A binder for the phage ABA sandwich domain-containing protein from Butyrivibrio has to cover a chemically mixed surface. Helices, strands and loops place nonpolar side chains among acids, bases and histidines, and any polar group that is buried needs a partner to replace the water it loses. All structures and binding effects described here are predicted by computation, and none is an experimental finding.

The target sequence is: MEILESKEQKLFARNLICVGIDRCENGDFCGRIWEPYDDQPFEFTGINDMVIHMDDLYDEWNYPQRALNERSFLRTHESTRTNIIRDDGFVEKIDRLQKMRGEIGTFIVQVKFRQHATWQGVVVWAEENKRGNFRSAMELVHLIDHAISKGLLIK

The starting design, a helical minibinder of 94 residues, is: GEEDDEFDEEVEFALRQLSDLRRLKGLSKNEAALFLLRFRRFFRRYSDALDGFWDDGGDDDSSDRARRYRRRLRELDDDLDEIFFSFIDELRRQ

Predicted starting complex, target first:
Amino acid sequence: MEILESKEQKLFARNLICVGIDRCENGDFCGRIWEPYDDQPFEFTGINDMVIHMDDLYDEWNYPQRALNERSFLRTHESTRTNIIRDDGFVEKIDRLQKMRGEIGTFIVQVKFRQHATWQGVVVWAEENKRGNFRSAMELVHLIDHAISKGLLIK
Amino acid sequence: GEEDDEFDEEVEFALRQLSDLRRLKGLSKNEAALFLLRFRRFFRRYSDALDGFWDDGGDDDSSDRARRYRRRLRELDDDLDEIFFSFIDELRRQ
């Protein structure tokens, strides 16, 4: 009798980001960000640095679009012209991205919306093959904090 | 219950502290980072209540306590993210 293998949780998005947490310093996390369009990871010190860099990447890619507010005129028009999904190699890039691992935890993040000055999306905790939903950037940070403190036996 | 009352009081206290910090202009990068770390440590004290956030969206496996805390946190969502990105924007300016 063959046993069917469990399906790995995978995400599929043009703005997919893999966050590796590598160490703890002074009660905060340091690590690396991998993204589909640069072979070199970004090294971050502190979760706030991580959030800033992710937000900068989304701005550079113009996706997901920022919510319209008093300072966001014509953003939708500009964002629809910036398409970062371009070629047949995209699937392989996304697949390789999801194989990257941090030293103490790995979180594959899809921000689907940046509405009302906040993020909404899905995150996969790679080591535990668990999926979480977040409706704010703070909730994403809480999910990462929880995973590192509980699932990886840190503290 | 009394546990829910204590959680609500602590959340409201933390939001008041964050609101007061939003009125403090000219924070250094290190001061803003420290306040954000303290806010995150506050919520880590409720990590057991957050267990249900990592289920695959199934409502039937979440503990009732985690579900109540998730709902409570999400009711504060607009304020929390406004405060959080206010600190992030301040860090960028320094």

Each design is made from the template, the best binder so far, and compared with it. Edited positions always belong to the binder.

The first design changes L to I at position 36, in helix 2, where the leucine rests against target N48. Association with the target is predicted to be favored over that of the starting template. I36 lies against target M138 instead, and binder D77 gains a hydrogen bond to target H142. Methionine may be the more suitable neighbor for an aliphatic side chain, although contacts also shift elsewhere. This design becomes the template.

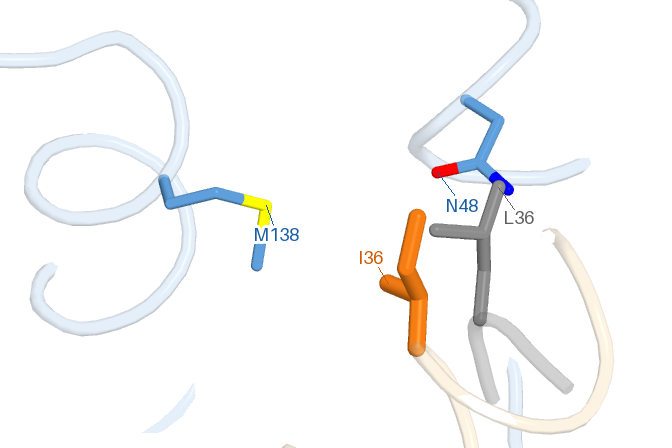
L to I at position 36 beside target N48 and M138, with the old side chain gray, the new one orange and target residues blue. In every panel, a dashed line is a polar contact in that particular model; the description keeps to bonds found in a majority of the models.

The next edit is W to N at position 54. This loop tryptophan nestles among target F107, V123, W125, L143 and their neighbors, and hydrogen-bonds to the backbone of L143. Taken alone, the edit is predicted to make binding far weaker than the template's. No reliable binding arrangement emerges. A small amide probably cannot replace the broad indole in this largely nonpolar pocket.

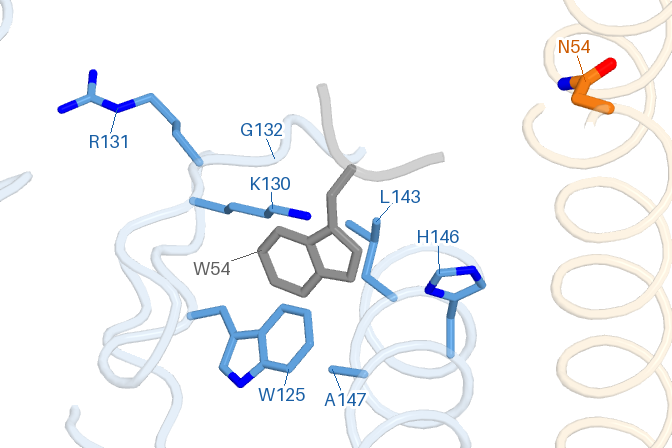
W to N at position 54, with the variant laid onto the earlier pose, near target W125, R131 and L143.

In helix 4, L to M at position 80 replaces a leucine touching target M138. The mutant is expected to bind less avidly than the template. M80 touches the same residue, while the salt bridge from binder D51 to target K150 disappears. The local contacts offer no clear explanation, and leucine stays.

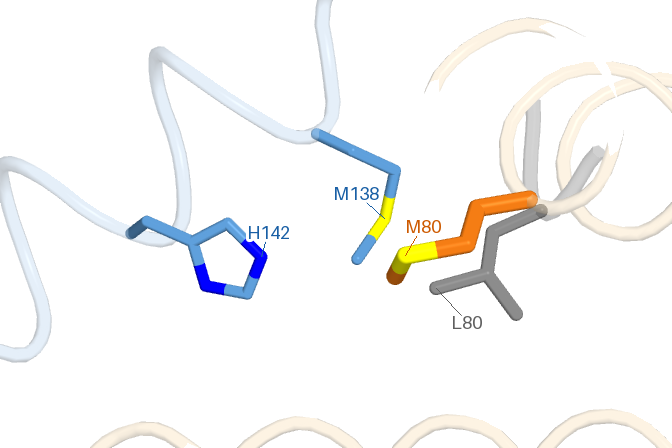
L to M at position 80, with target M138 and H142.

The next design combines F to M at position 39, F to Y at position 84 and F to W at position 85. F39 touches target H142, F84 meets target N48 and V51, and F85 lies among target V51, D55, T118, W119 and A137. Carrying these edits, the binder is predicted to bind better than the template. M39 has no lasting contact, but Y84 hydrogen-bonds to target N48, and W85 keeps the old packing while hydrogen-bonding to target T118. Rings bearing polar groups plausibly suit this mixed patch, though no edit can be credited separately. All three enter the template.

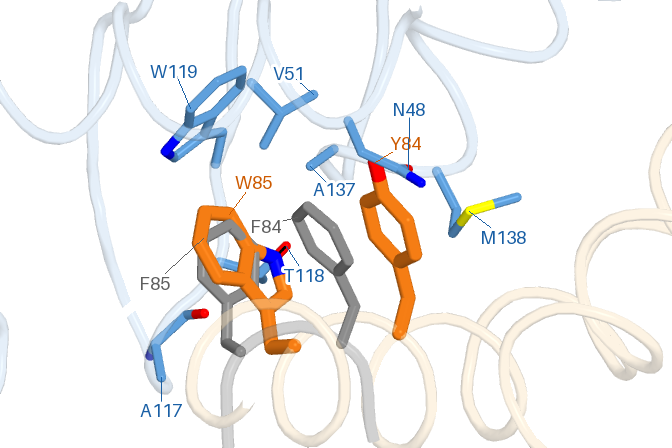
F to Y at position 84 and F to W at position 85, among target N48, V51, T118 and W119.

In helix 2, R to H at position 40 replaces an arginine that forms salt bridges with target D28 and D145 and lies along target I47 and V141. Predicted association is disfavored relative to the template. H40 merely touches target D145. Shorter and mostly neutral, histidine seems unable to reproduce either the charge pairing or the nonpolar contact.

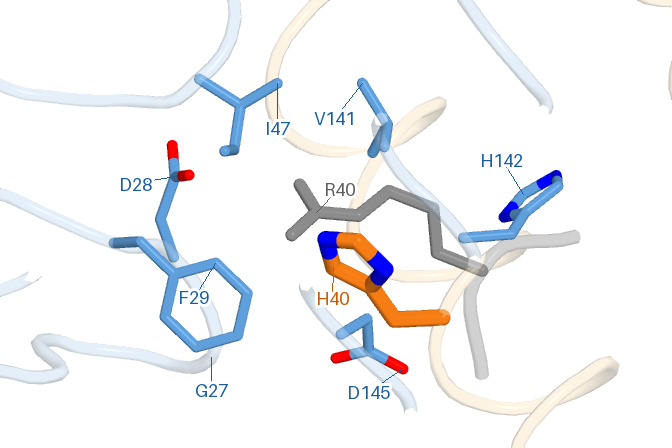
R to H at position 40, with target D28, I47, V141 and D145.

Another design joins W to E at position 54, D to Y at position 77 and I to T at position 88. W54 fills its pocket, D77 hydrogen-bonds to target S136 and H142, and I88 covers target N48, V51 and I52. In the model, this variant binds far less tightly than the template. E54 makes only a backbone hydrogen bond to target R131, Y77 rests on target E139 and H142 without hydrogen bonds, and T88 retains only target I52. Emptying the pocket is a likely cause, but the other edits may contribute.

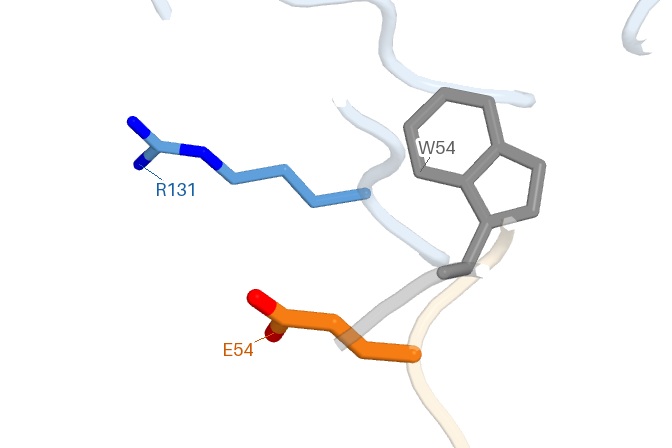
W to E at position 54, with the old binder laid onto the new pose, beside target R131.

Next come F to L at position 43, whose ring leans on target H142, and W to M at position 54, in the pocket. The mutant is expected to bind far less avidly than the template. Neither new side chain holds a contact, the binder shifts, and its R40 loses the salt bridge to target D28. Both replacements are nonpolar, which suggests that size and shape matter at one or both positions.

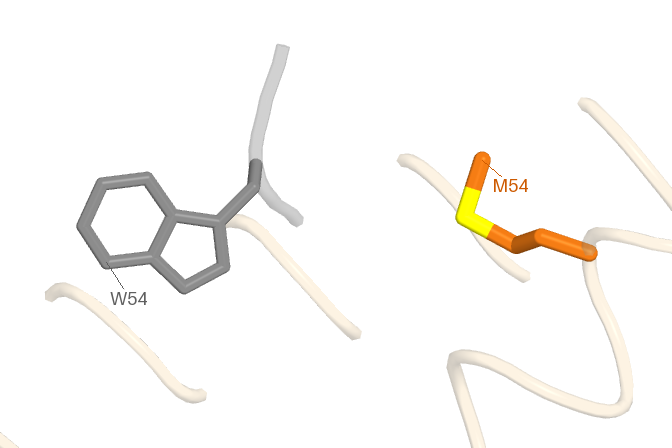
W to M at position 54, with the old binder laid onto the new pose and no target residue close enough to draw.

A single edit, F to Q at position 43, replaces the same ring against target H142. With glutamine, the binder is predicted to bind worse than the template. Q43 still touches the histidine and even hydrogen-bonds to it. An aromatic face appears to be worth more here than a hydrogen bond that water could also supply.

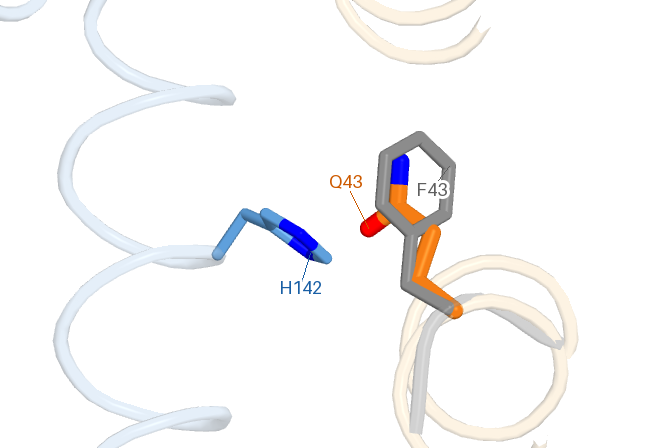
F to Q at position 43, beside target H142.

In helix 4, Y to Q at position 69 changes a residue with no persistent target contact. Computed association is favored over that of the template. Q69 is likewise out of contact, and binder W54 loses its hydrogen bond to the backbone of target L143 and its packing against target H146. These changes do not explain the gain. The edit is carried forward.

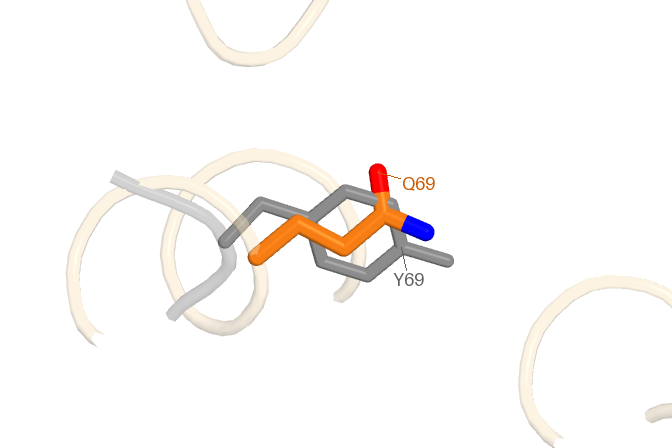
Y to Q at position 69, with no target residue close enough to draw.

The edit R to W at position 40 again replaces the arginine bridging target D28 and D145. Taken alone, this variant may well bind less tightly than the template, according to the prediction. W40 spreads over target D28, F29, I47 and V141 but forms no salt bridge. Its added bulk apparently fails to repay the lost charge pairing.

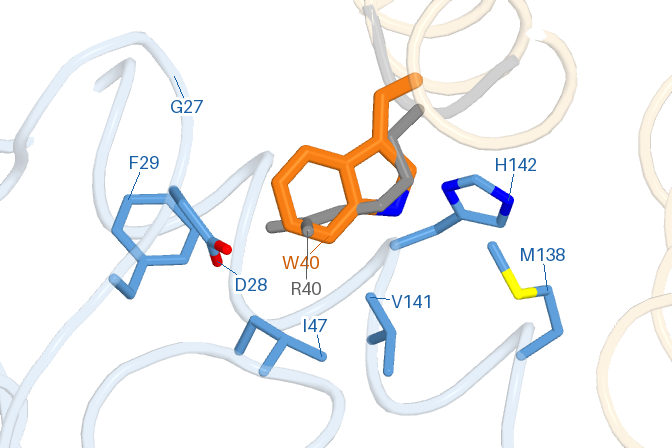
R to W at position 40, with target D28, F29, I47 and V141.

The next design makes S to P at position 47, F to I at position 53 and L to E at position 80. S47 hydrogen-bonds to target H146 through both side chain and backbone, F53 touches target L143, and L80 touches target M138. The mutant is expected to bind less avidly than the template. P47 keeps only the backbone bond, I53 meets target L143 and H146, and E80 gains a hydrogen bond to target H142 as binder D77 loses its own. Losing the serine hydroxyl or placing a charge beside methionine could each be costly. The effects cannot be separated.

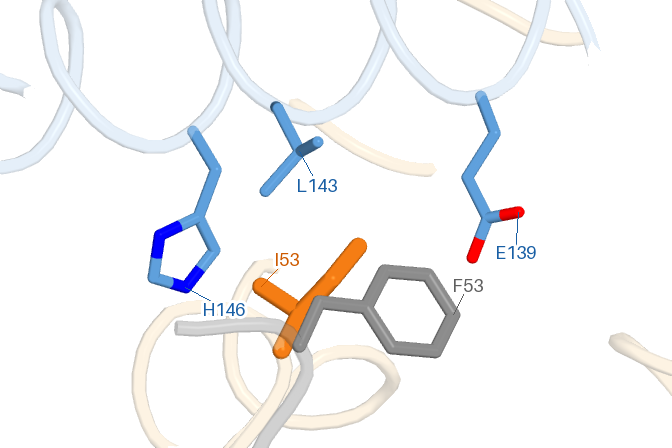
F to I at position 53, with target E139, L143 and H146.

Another design pairs R to K at position 41 with R to K at position 74. R41 has no regular target partner, while R74 forms a salt bridge with target E139 and lies against the like-charged target R135. The binder is predicted to bind about as well as the template, which is retained. K41 stays out of contact, and K74 loses the bridge while remaining near target R135. That bridge may contribute little.

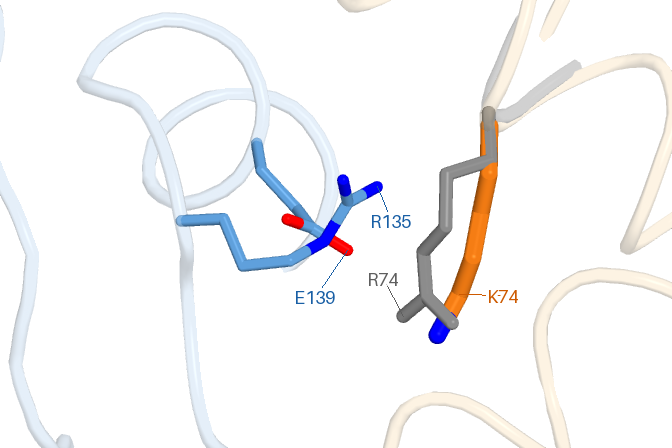
R to K at position 74, with target R135 and E139.

Next are D to N at position 55, L to M at position 80 and F to E at position 87. The backbone of binder D55 hydrogen-bonds to that of target R131, L80 contacts target M138, and F87 only grazes target N48. Modelled association is disfavored relative to the template. N55 preserves the backbone bond, M80 moves to target H142, and E87 has no stable contact. Binder I88 and L91 also lose packing, so a looser helix 4 may be responsible.

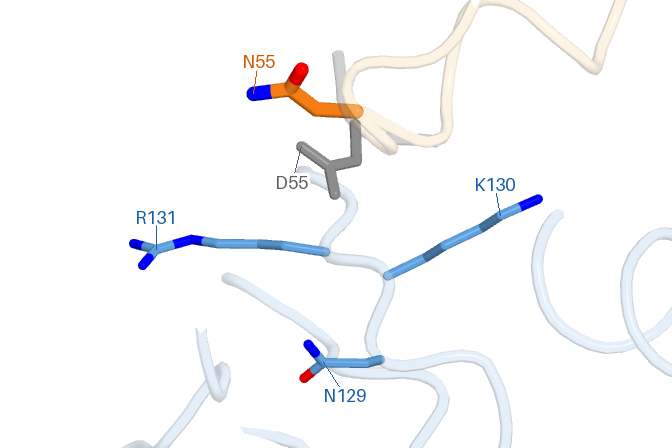
D to N at position 55, with target N129, K130 and R131.

The following design combines R to N at position 40 with Y to N at position 84. R40 bridges target D28 and D145, while Y84 hydrogen-bonds to target N48 and covers target V51 and M138. This variant is predicted to bind far less tightly than the template. N40 only hydrogen-bonds to target H142, and N84 only touches target M138. Shortening both side chains probably sacrifices too much packing and polar pairing at once.

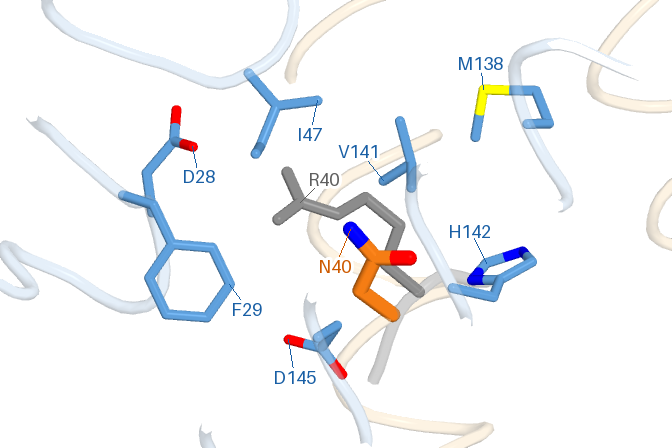
R to N at position 40, with target D28, H142 and D145.

Another combination is R to L at position 40, R to H at position 74 and L to M at position 80. The old residues engage target D28 and D145, target R135 and E139, and target M138, respectively. The mutant is expected to bind much as the template does, and is not adopted. L40 rests on target H142, H74 hydrogen-bonds to target E139 without crowding target R135, and M80 scarcely reaches target M138. Binder L34 and L37 now touch target D28. The salt bridges of R40 thus seem dispensable in some settings, perhaps through such compensation.

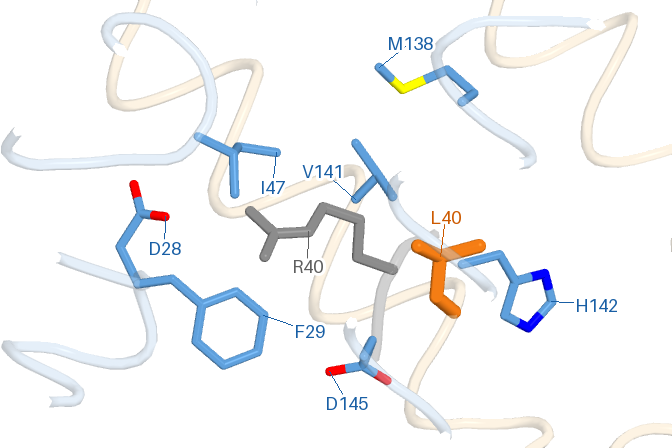
R to L at position 40, with target D28, H142 and D145.

The next design makes L to V at position 50 and I to V at position 83. L50, in helix 3, touches target H146, while I83 has no sustained target contact. Carrying both valines, the binder is predicted to bind better than the template. V50 keeps its contact and V83 remains apart. Binder R40 gains packing against target M138, and binder L91 against target N48. Smaller side chains may let the helices settle differently, but the contacts give no firm explanation. Both edits are kept.

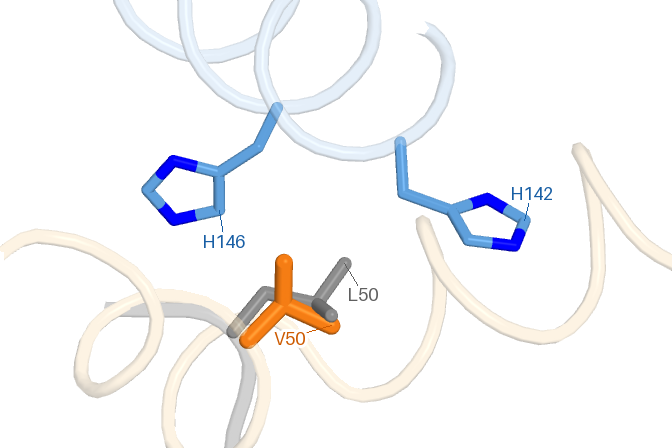
L to V at position 50, with target H142 and H146.

This last design is the best overall, and is predicted to bind far better than the start, with a confidently modelled interface. It carries I36, M39, V50, Q69, V83, Y84 and W85.

Its sequence is: GEEDDEFDEEVEFALRQLSDLRRLKGLSKNEAALFILRMRRFFRRYSDAVDGFWDDGGDDDSSDRARRQRRRLRELDDDLDEVYWSFIDELRRQ

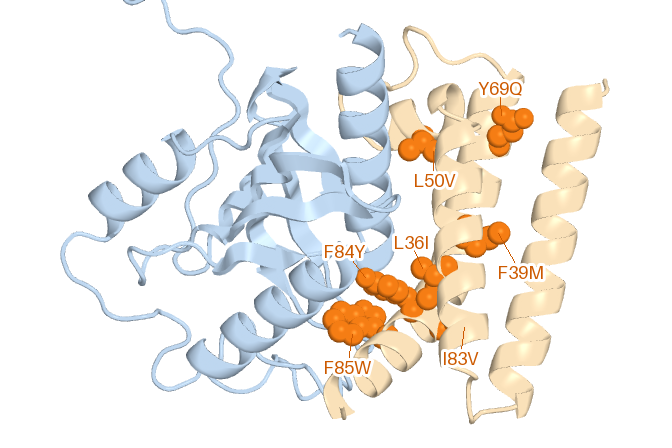
The final complex, with the target pale blue, the binder pale orange and side chains that differ from the start shown as orange spheres.

Against this target, the predictions favor above all a tryptophan at binder position 54, filling the pocket lined by target F107, V123, W125 and L143. They favor phenylalanine at 43 against target H142, leucine at 80 against target M138, and arginine at 40 between target D28 and D145, although leucine at 40 is tolerated alongside other edits. Tyrosine at 84 and tryptophan at 85, favored as part of a group, combine packing with hydrogen bonds to target N48 and T118. Binder D77, D81, I88 and R92 also support the modelled interface, but are not tested individually.

The predictions disfavor smaller side chains at 54, histidine or tryptophan at 40, and trading the ring at 43 for a polar amide. A new hydrogen bond appears most useful when the packing around it is preserved.